# Reading an antibody interface on a Burkholderiaceae phage protein

The surface covered by this antibody Fv was a helical stretch of a phage protein from Burkholderiaceae, together with neighboring loops bearing acidic and aromatic side chains. Nothing was measured: the complexes were computer predictions, and every effect on binding was estimated from them.

The target sequence: MSLTSLQAEHVAKVYPECRAEMTGYLKGSAQVVIYRQDECGDDVPPYAIRVEGTDFWIDCCATPEDARKRAEMLGLMVLKVQG

The starting Fv, numbered sequentially along each chain: VH: EVQLVQSGAEVKKPGASVKVSCKASGYTTTISSAYWVRQAPGQGLEWIGEIFANLDQINFNEKFKSRATLTVDTSTSTAYLELSSLRSEDTAVYYCARFRPKNYWGQGTLVTVSS VL: DIQMTQSPSSLSASVGDRVTITCKASQNIKEYLAWFQQKPGKAPKGLIRSASIRLSGVPSRFSGSGSGTDFTLTISSLQPEDFATYYCQQAESDQPTFGQGTKVEIK

Here is the predicted structure of the unmutated complex.
């Protein structure tokens, strides 16, 4: 399956070293968990969208609502929201 | 906090194999991916390959493809690099790394290959 | 393979100096360049991604610029803790490659 336009745009914004891994999760319509993260500093939005069963982040957002919308726009299934 | 802890230094003879482990420790989830880099003494960094176990995907530097095996044991959050048919030029510090969410590097594993 | 050539191979500078390190790619890599710092006996540490974006926790005296084939890492006011070897890495291709490194020594 090819990426949608929104997915392709998202892949273009990631770190170069993670493009292959990101593409794989988006093509696979990965299941994700949204949680309040404390791994990164204040310049990173507090709600991470993480691939279930991994520590890989799809994106971070300011609110859990924005994170859910972002995940759904990217074709991902939100399993749960924590925090 | 997440740490990548690698196995200890190894001394090997030419023709042998070595298996370096890289265990994720800290608070959270199992690792499913790892990136591997090495550095020969006094030299620069060299990419070996990467494994994305949840995607069933492995990419290698062509230089190592015939001699390297990358695996992940998700039940123990441990990644492995195995390098076979060792030569003296394989003497190096071997690093595992992860780059998302943050830049994490293992402490390095010195592998010395000498007769 | 895409070759990455750093200049200079080494340099000596004083605390407070502005230091510039360059990295040239053998073909167009757009902005897909990272910079790493490595101190003796330690693992590399990421500094810059996507040519110009500082990683979290990296001091603002570090900046990166460039696109295409010519890239620069600048340290605006060198500090004692900045003596290290610096590496660029391209990740445009499926075969990421590093530059040979630039050693920065404090006078």
């Amino acid at each position: 399956m090819s990426l949608t336009s929104l997915q392709a745009e998202h892949v273009a914004k990631v770190y170069p070293e993670c493009r292959a891994e990101m593409t794989g999760y988006l093509k696979g319509s990965a299941q994700v968990v949204i949680y309040r993260q404390d791994e990164c500093g204040d310049d990173v939005p507090p709600y991470a969208i993480r691939v279930e069963g991994t520590d890989f982040w799809i994106d971070c957002c300011a609110t859990p609502e924005d994170a859910r919308k972002r995940a759904e726009m990217l074709g991902l299934m939100v399993l749960k929201v924590q925090g | 906090e997440v740490q990548l802890v690698q196995s200890g230094a190894e001394v090997k003879k030419p023709g042998a194999s070595v298996k370096v482990s890289c265990k994720a420790s800290g608070y959270t989830t199992t690792i499913s991916s790892a990136y591997w880099v090495r550095q020969a003494p006094g030299q620069g960094l060299e990419w070996i390959g990467e494994i994305f176990a949840n995607l069933d995907q492995i990419n290698f530097n062509e230089k190592f493809k015939s001699r390297a095996t990358l695996t992940v044991d998700t039940s123990t959050s441990t990644a492995y690099l195995e390098l076979s048919s060792l030569r003296s030029e394989d003497t190096a510090v071997y690093y595992c790394a992860r780059f998302r969410p943050k830049n994490y590097w293992g402490q390095g594993t010195l592998v010395t290959v000498s007769s | 393979d895409i070759q990455m050539t750093q200049s200079p191979s080494s340099l000596s500078a004083s605390v407070g100096d502005r230091v510039t390190i360059t990295c040239k790619a053998s073909q167009n890599i757009k902005e897909y360049l990272a910079w790493f710092q490595q101190k003796p006996g330690k693992a590399p540490k990421g500094l810059i991604r996507s040519a110009s974006i500082r990683l979290s926790g990296v001091p603002s005296r570090f900046s990166g610029s460039g696109s295409g084939t010519d890239f620069t890492l600048t340290i605006s006011s060198l500090q004692p803790e900045d003596f290290a070897t610096y590496y660029c890495q391209q990740a445009e291709s499926d075969q990421p490659t590093f530059g040979q490194g630039t050693k920065v020594e404090i006078k």

At the outset, the light chain lay against target Y15, P16 and R19. The heavy chain followed the helical face from target E17 to Y25 and reached the loops around E39 and D55. Each candidate was built on the running best and compared with it.

## 1. Heavy-chain L55F, F99Y, P101A; light-chain Y32D

Heavy-chain L55 rested on target G24 and Y25, F99 on target E17 and C18, and P101 on target W57. Light-chain Y32 covered target P16 and R19. The candidate came out far behind in the prediction. No reliable pose emerged, so the loss could not be traced to any one edit.

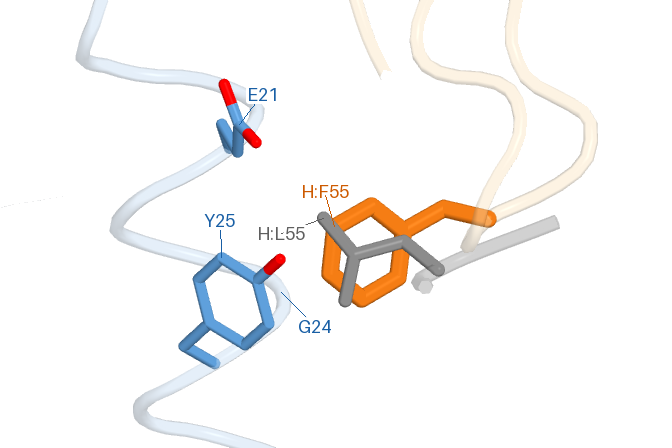
Heavy-chain L55F near target E21, G24 and Y25, with the old side chain gray, the new one orange and target residues blue. Dashes in these pictures mark polar contacts in a single prediction; only those that persist from model to model count as bonds in the text.

## 2. Heavy-chain T30S, S33Q

In CDR-H1, T30 grazed target G53, T54 and D55, while S33 hydrogen-bonded to target E21. These edits were predicted to weaken binding greatly. The placement of the Fv became uncertain; glutamine may have been too long for serine's space.

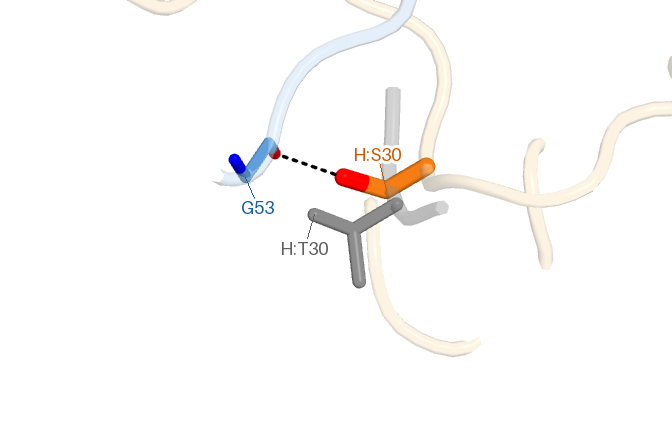
Heavy-chain T30S beside target G53.

## 3. Heavy-chain N54Y, R100P; light-chain R49G, S56N

Heavy-chain N54 touched target Y25, and R100 lay against target C18, F56 and W57 while hydrogen-bonding to the backbone of W57 and I58. Light-chain R49 leaned on target Y15, and S56 brushed target G41 and D43.

The set was computed to be unfavorable. Heavy-chain P100 kept the aromatic contacts but could not donate hydrogen bonds, and light-chain G49 scarcely reached the target. Those losses plausibly outweighed the contact heavy-chain Y54 added with target T54.

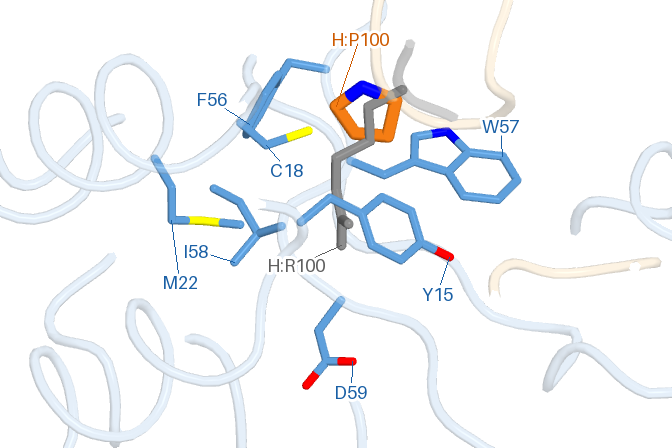
Heavy-chain R100P among target C18, F56, W57 and I58.

## 4. Heavy-chain Y27P, T30L, Y35A, L55P

Y27 had no consistent partner, T30 skimmed the target's D55 loop, Y35 hydrogen-bonded to target E21 and the E17 backbone, and L55 met target G24 and Y25. The prediction put this candidate far behind, without a dependable pose. Alanine could not supply tyrosine's bonds, and the prolines may have distorted their loops.

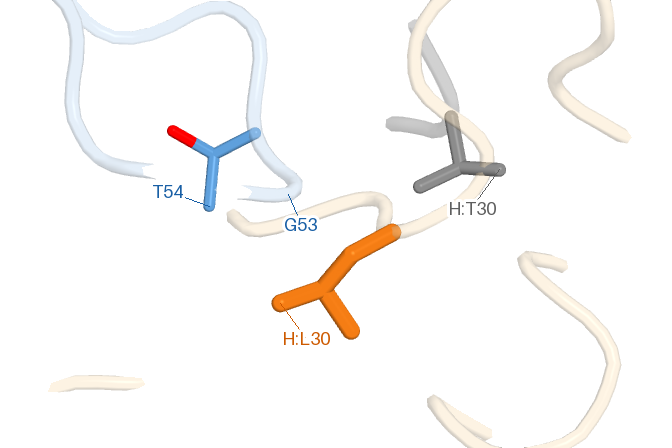
Heavy-chain T30L near target G53 and T54.

## 5. Heavy-chain P101S; light-chain P96L

Heavy-chain P101 sat against target W57, whereas light-chain P96 made no lasting contact. Replacing both was computed to be strongly unfavorable. No convincing complex formed, perhaps because removing proline's backbone restraint loosened one of the CDR3 loops.

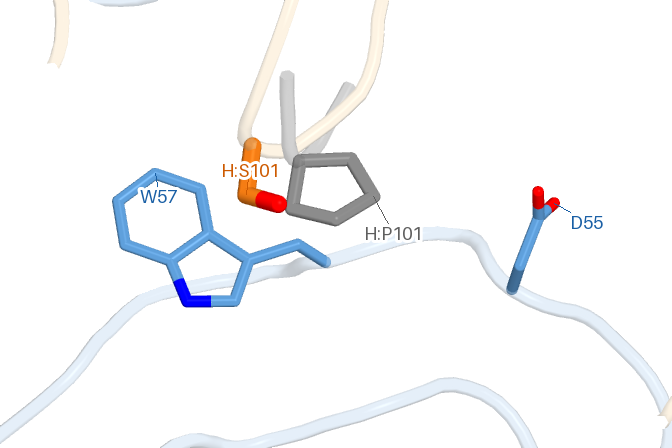
Heavy-chain P101S near target D55 and W57.

## 6. Heavy-chain L55I, R98G, F99L, R100Y

L55 contacted target G24 and Y25. In CDR-H3, R98 formed a salt bridge with target D55, F99 touched target E17 and C18, and R100 engaged the target around W57. Binding was predicted to weaken sharply, and the pose was unresolved. Stripping positive charge from a loop facing acidic residues was a likely contributor.

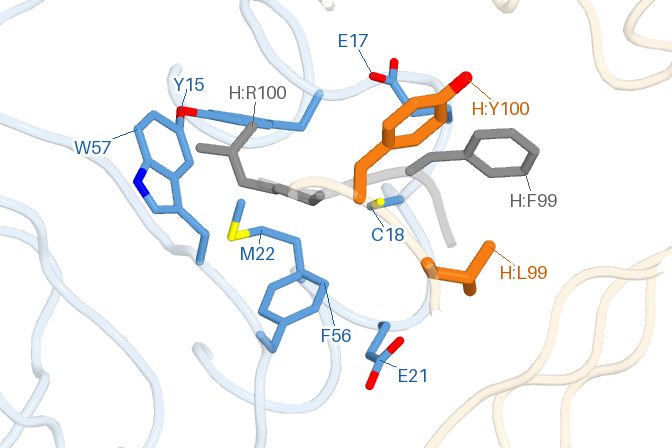
Heavy-chain R100Y and F99L among target E17, C18, F56 and W57.

## 7. Heavy-chain S33G, R100K

S33 had been bonded to target E21, and R100 to the backbone of target W57 and I58. This pair came out ahead in the prediction and became the running best.

K100 formed a salt bridge with target E39 and a hydrogen bond to the D55 backbone. G33 made little contact, and heavy-chain Y35 lost its bond to target E21, but heavy-chain S32 now touched target T54 and hydrogen-bonded to D55. Lysine apparently redirected the positive charge, while glycine may have let CDR-H1 settle closer. Their shares could not be separated.

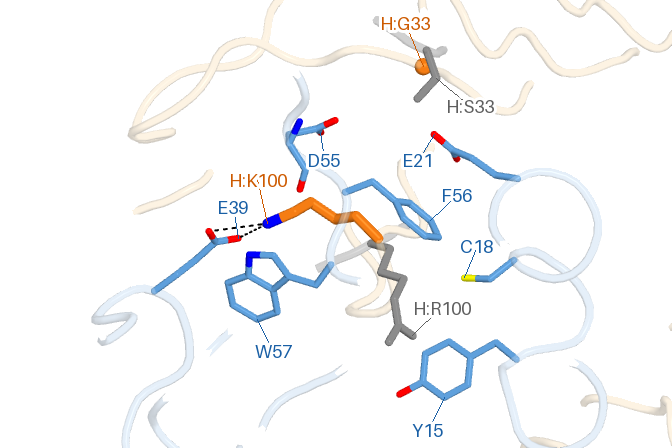
Heavy-chain R100K and S33G with target E21, E39, D55 and W57.

## 8. Heavy-chain R98S; light-chain R49G, S56D, A91L

Heavy-chain R98 by now bridged target E21 and D55. Light-chain R49 touched target Y15 and bonded to the K13 backbone, S56 grazed target D43, and A91 met target P16 and the backbone-bonding partner R19. The candidate fell far behind in the prediction. With no trustworthy pose, the suspects were the lost arginines and an aspartate placed near an acidic target residue.

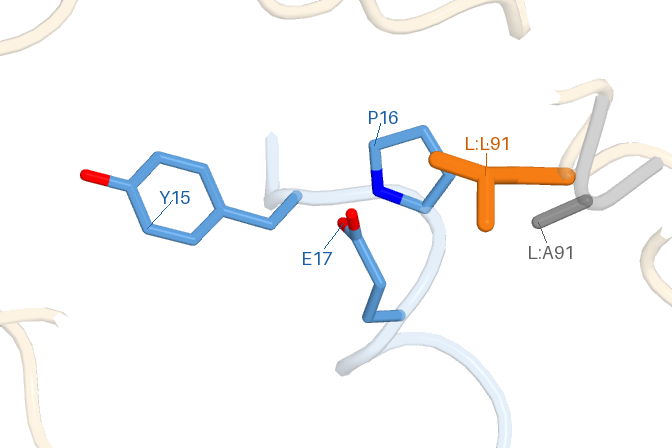
Light-chain A91L, overlaid on the earlier design's pose, near target Y15, P16 and E17.

## 9. Heavy-chain S32L, K100W; light-chain Y32N, R49L

Heavy-chain S32 bonded to target D55, and K100 paired with target E39. Light-chain Y32 lay on target A12 and R19, and R49 engaged target K13 and Y15. The combination was computed to be highly unfavorable and yielded no credible pose. Hydrophobic replacements probably could not stand in for the hydroxyl and the charges.

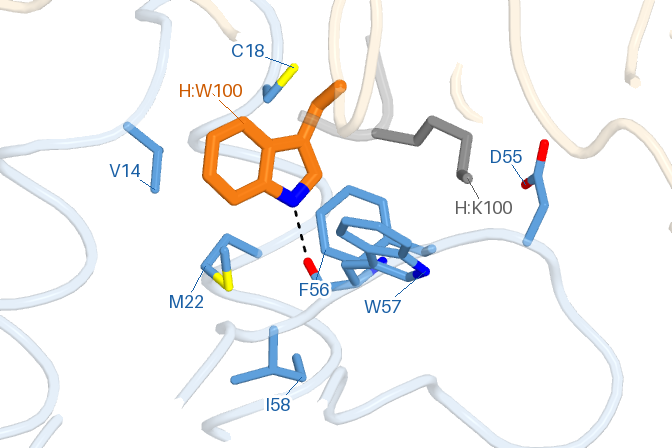
Heavy-chain K100W among target C18, D55, F56 and W57.

## 10. Heavy-chain I31L, S32T; light-chain L55I, E92Y

Heavy-chain I31 brushed target D55, and S32 touched target T54 while bonding to D55. Light-chain L55 rested on target Y15, and E92 bonded through its backbone to target R19. These edits were predicted to strengthen binding, and all were carried forward.

Heavy-chain T32 and light-chain Y92 preserved the earlier bonds, heavy-chain L31 stayed marginal, and light-chain I55 drifted off the target. Nearby, heavy-chain Y27 and T30 gained hydrogen bonds to target D55, and T29 reached target R50. A better-seated CDR-H1 may have explained the gain, though no edit was isolated.

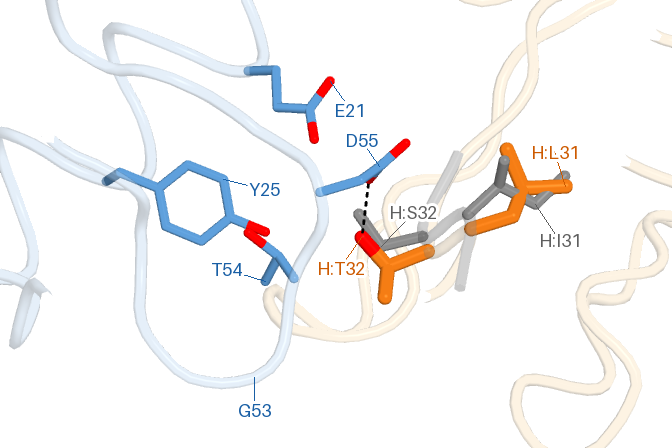
Heavy-chain S32T and I31L beside target G53, T54 and D55.

## 11. Heavy-chain T32V, F99W

T32 bonded to target D55 through both backbone and side chain, and F99 lay against target E17. Here the prediction was a large weakening of binding.

V32 kept the backbone bond and the contact with target T54 but lost the side-chain bond. W99 shifted onto target V14, Y15 and C18, and heavy-chain P101 lost touch with target Y15. Valine resembles threonine without its hydroxyl, which suggested that the hydroxyl mattered, although tryptophan's bulk could also have been responsible.

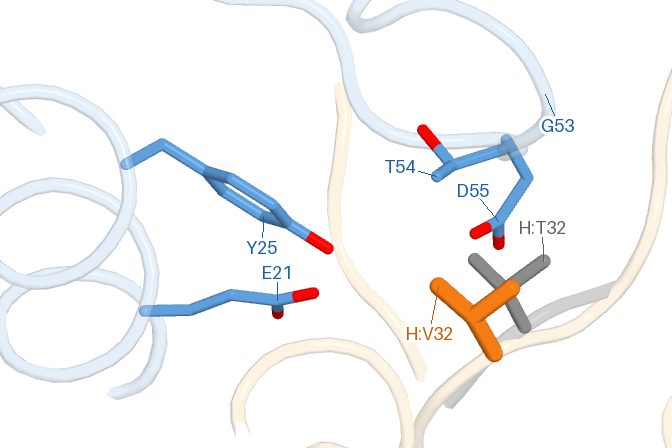
Heavy-chain T32V beside target T54 and D55.

## 12. Heavy-chain K102W; light-chain A91I

Heavy-chain K102 had no stable partner, and light-chain A91 only skimmed target P16, E17 and R19. The candidate came out behind in the prediction. Heavy-chain W102 reached target C40 and W57, and light-chain I91 pressed on target P16 and E17, but heavy-chain K100 lost contact with target W57. The added bulk may have displaced a more useful interaction.

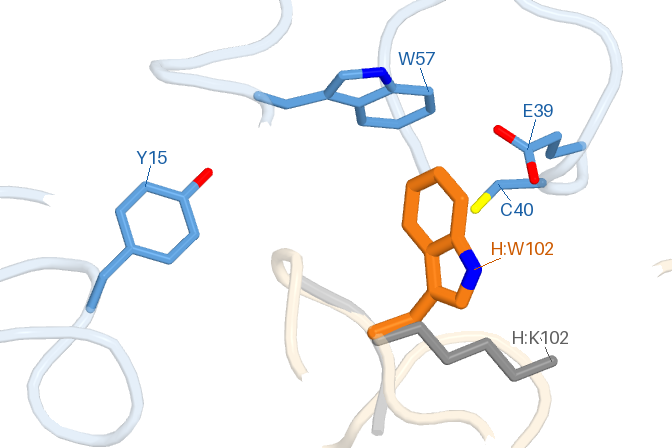
Heavy-chain K102W near target E39, C40 and W57.

## 13. Heavy-chain Q57I, P101A

Q57 in CDR-H2 made no regular contact, while P101 lay against target Y15 and W57. The pair was computed to be favorable and became the running best.

I57 stayed clear of the target. A101 still touched target W57 and gained a backbone hydrogen bond to Y15, while light-chain S50 and I53 reached target K13. Alanine has the backbone NH that proline lacks, which may have helped. P101A had also appeared in candidate 1, so any benefit likely depended on the accompanying residues.

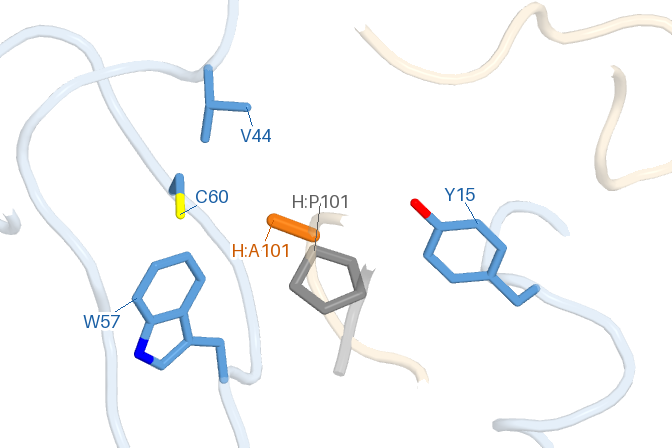
Heavy-chain P101A near target Y15, V44 and W57.

## 14. Heavy-chain T30R, Y35K, R98H; light-chain R49D

Heavy-chain T30 shared a backbone bond with target D55, Y35 touched target E17, and R98 bridged target E21 and D55. Light-chain R49 held target K13 and Y15. Predicted binding weakened markedly, and no pose was well supported. Positive charge added elsewhere apparently did not make up for the missing arginines.

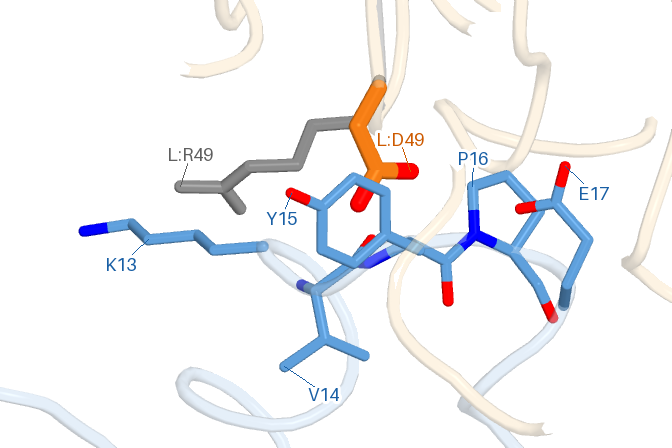
Light-chain R49D, overlaid on the earlier design's pose, near target K13, Y15 and E17.

## 15. Light-chain Y32R, L33W, R49E, S56G

Y32 covered target A12 and R19, L33 grazed target P16, R49 engaged target K13 and Y15, and S56 hydrogen-bonded to target D43. The prediction placed this candidate behind.

R32 sat near target R19 and E49 near target E17, in each case pairing like charges. G56 gave up the bond to target D43, and W33 remained peripheral. Repulsion and lost hydrogen bonds offered a reasonable explanation.

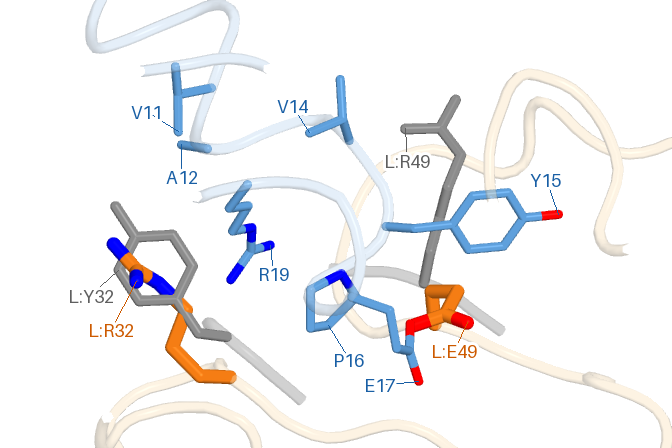
Light-chain R49E and Y32R among target Y15, P16, E17 and R19.

## 16. Heavy-chain F99Y; light-chain E31I

Heavy-chain F99 rested on target E17, and light-chain E31 had no persistent contact. The edits were computed to be unfavorable. Heavy-chain Y99 spread across target Y15, E17 and C18, and light-chain I31 met target A12 and K13. However, heavy-chain A101 lost its bond to target Y15, and light-chain A34 left target P16. The extra hydroxyl may have nudged CDR-H3 out of position.

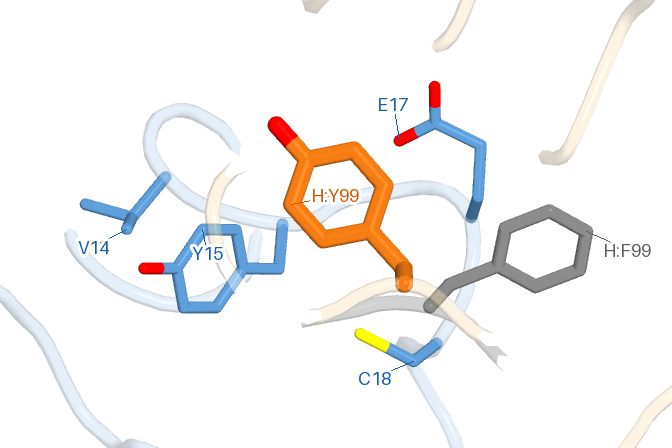
Heavy-chain F99Y near target Y15, E17 and C18.

## The resulting design and what the target asked for

Candidate 13 was the overall best, far ahead of the start in the prediction and with a confidently modelled interface. It carried heavy-chain I31L, S32T, S33G, Q57I, R100K and P101A, plus light-chain L55I and E92Y.

Its sequence: VH: EVQLVQSGAEVKKPGASVKVSCKASGYTTTLTGAYWVRQAPGQGLEWIGEIFANLDIINFNEKFKSRATLTVDTSTSTAYLELSSLRSEDTAVYYCARFKAKNYWGQGTLVTVSS VL: DIQMTQSPSSLSASVGDRVTITCKASQNIKEYLAWFQQKPGKAPKGLIRSASIRISGVPSRFSGSGSGTDFTLTISSLQPEDFATYYCQQAYSDQPTFGQGTKVEIK

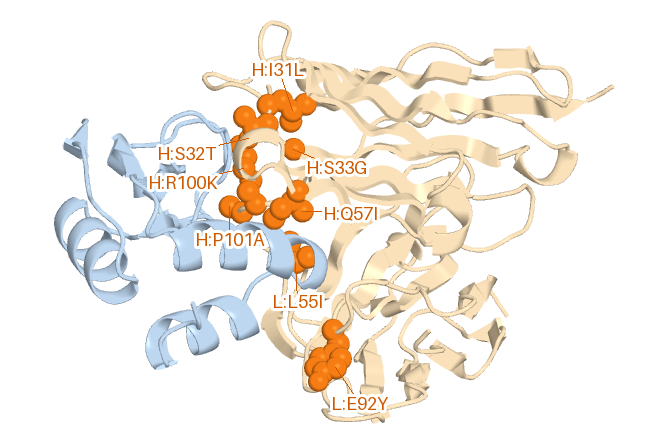
The final complex, with the target pale blue, the binder pale orange and side chains that differ from the start as orange spheres.

The predictions favored well-placed positive charge against the target's acidic residues: heavy-chain R98 between target E21 and D55, and K100 at target E39. Target D55 was also held by the heavy-chain backbone at 30 and 32 and by a small hydroxyl-bearing side chain at 32. Alanine at heavy-chain 101 suited the space beside target Y15 and W57, while heavy-chain F52, L55 and F99 supplied nonpolar cover along the helical face.

On the light chain, the predictions favored arginine at 49 against target K13 and Y15, tyrosine at 32 over target R19, serine at 56 bonding to target D43, and a small residue at 91 beside target P16.

Because edits always came in groups, these preferences remained inferences. The changes to avoid, on the computed evidence, were removing those positive charges or the heavy-chain 32 hydroxyl, putting like charges near target E17 or R19, and enlarging heavy-chain 99 or light-chain 91, even when the larger side chain touched more of the target.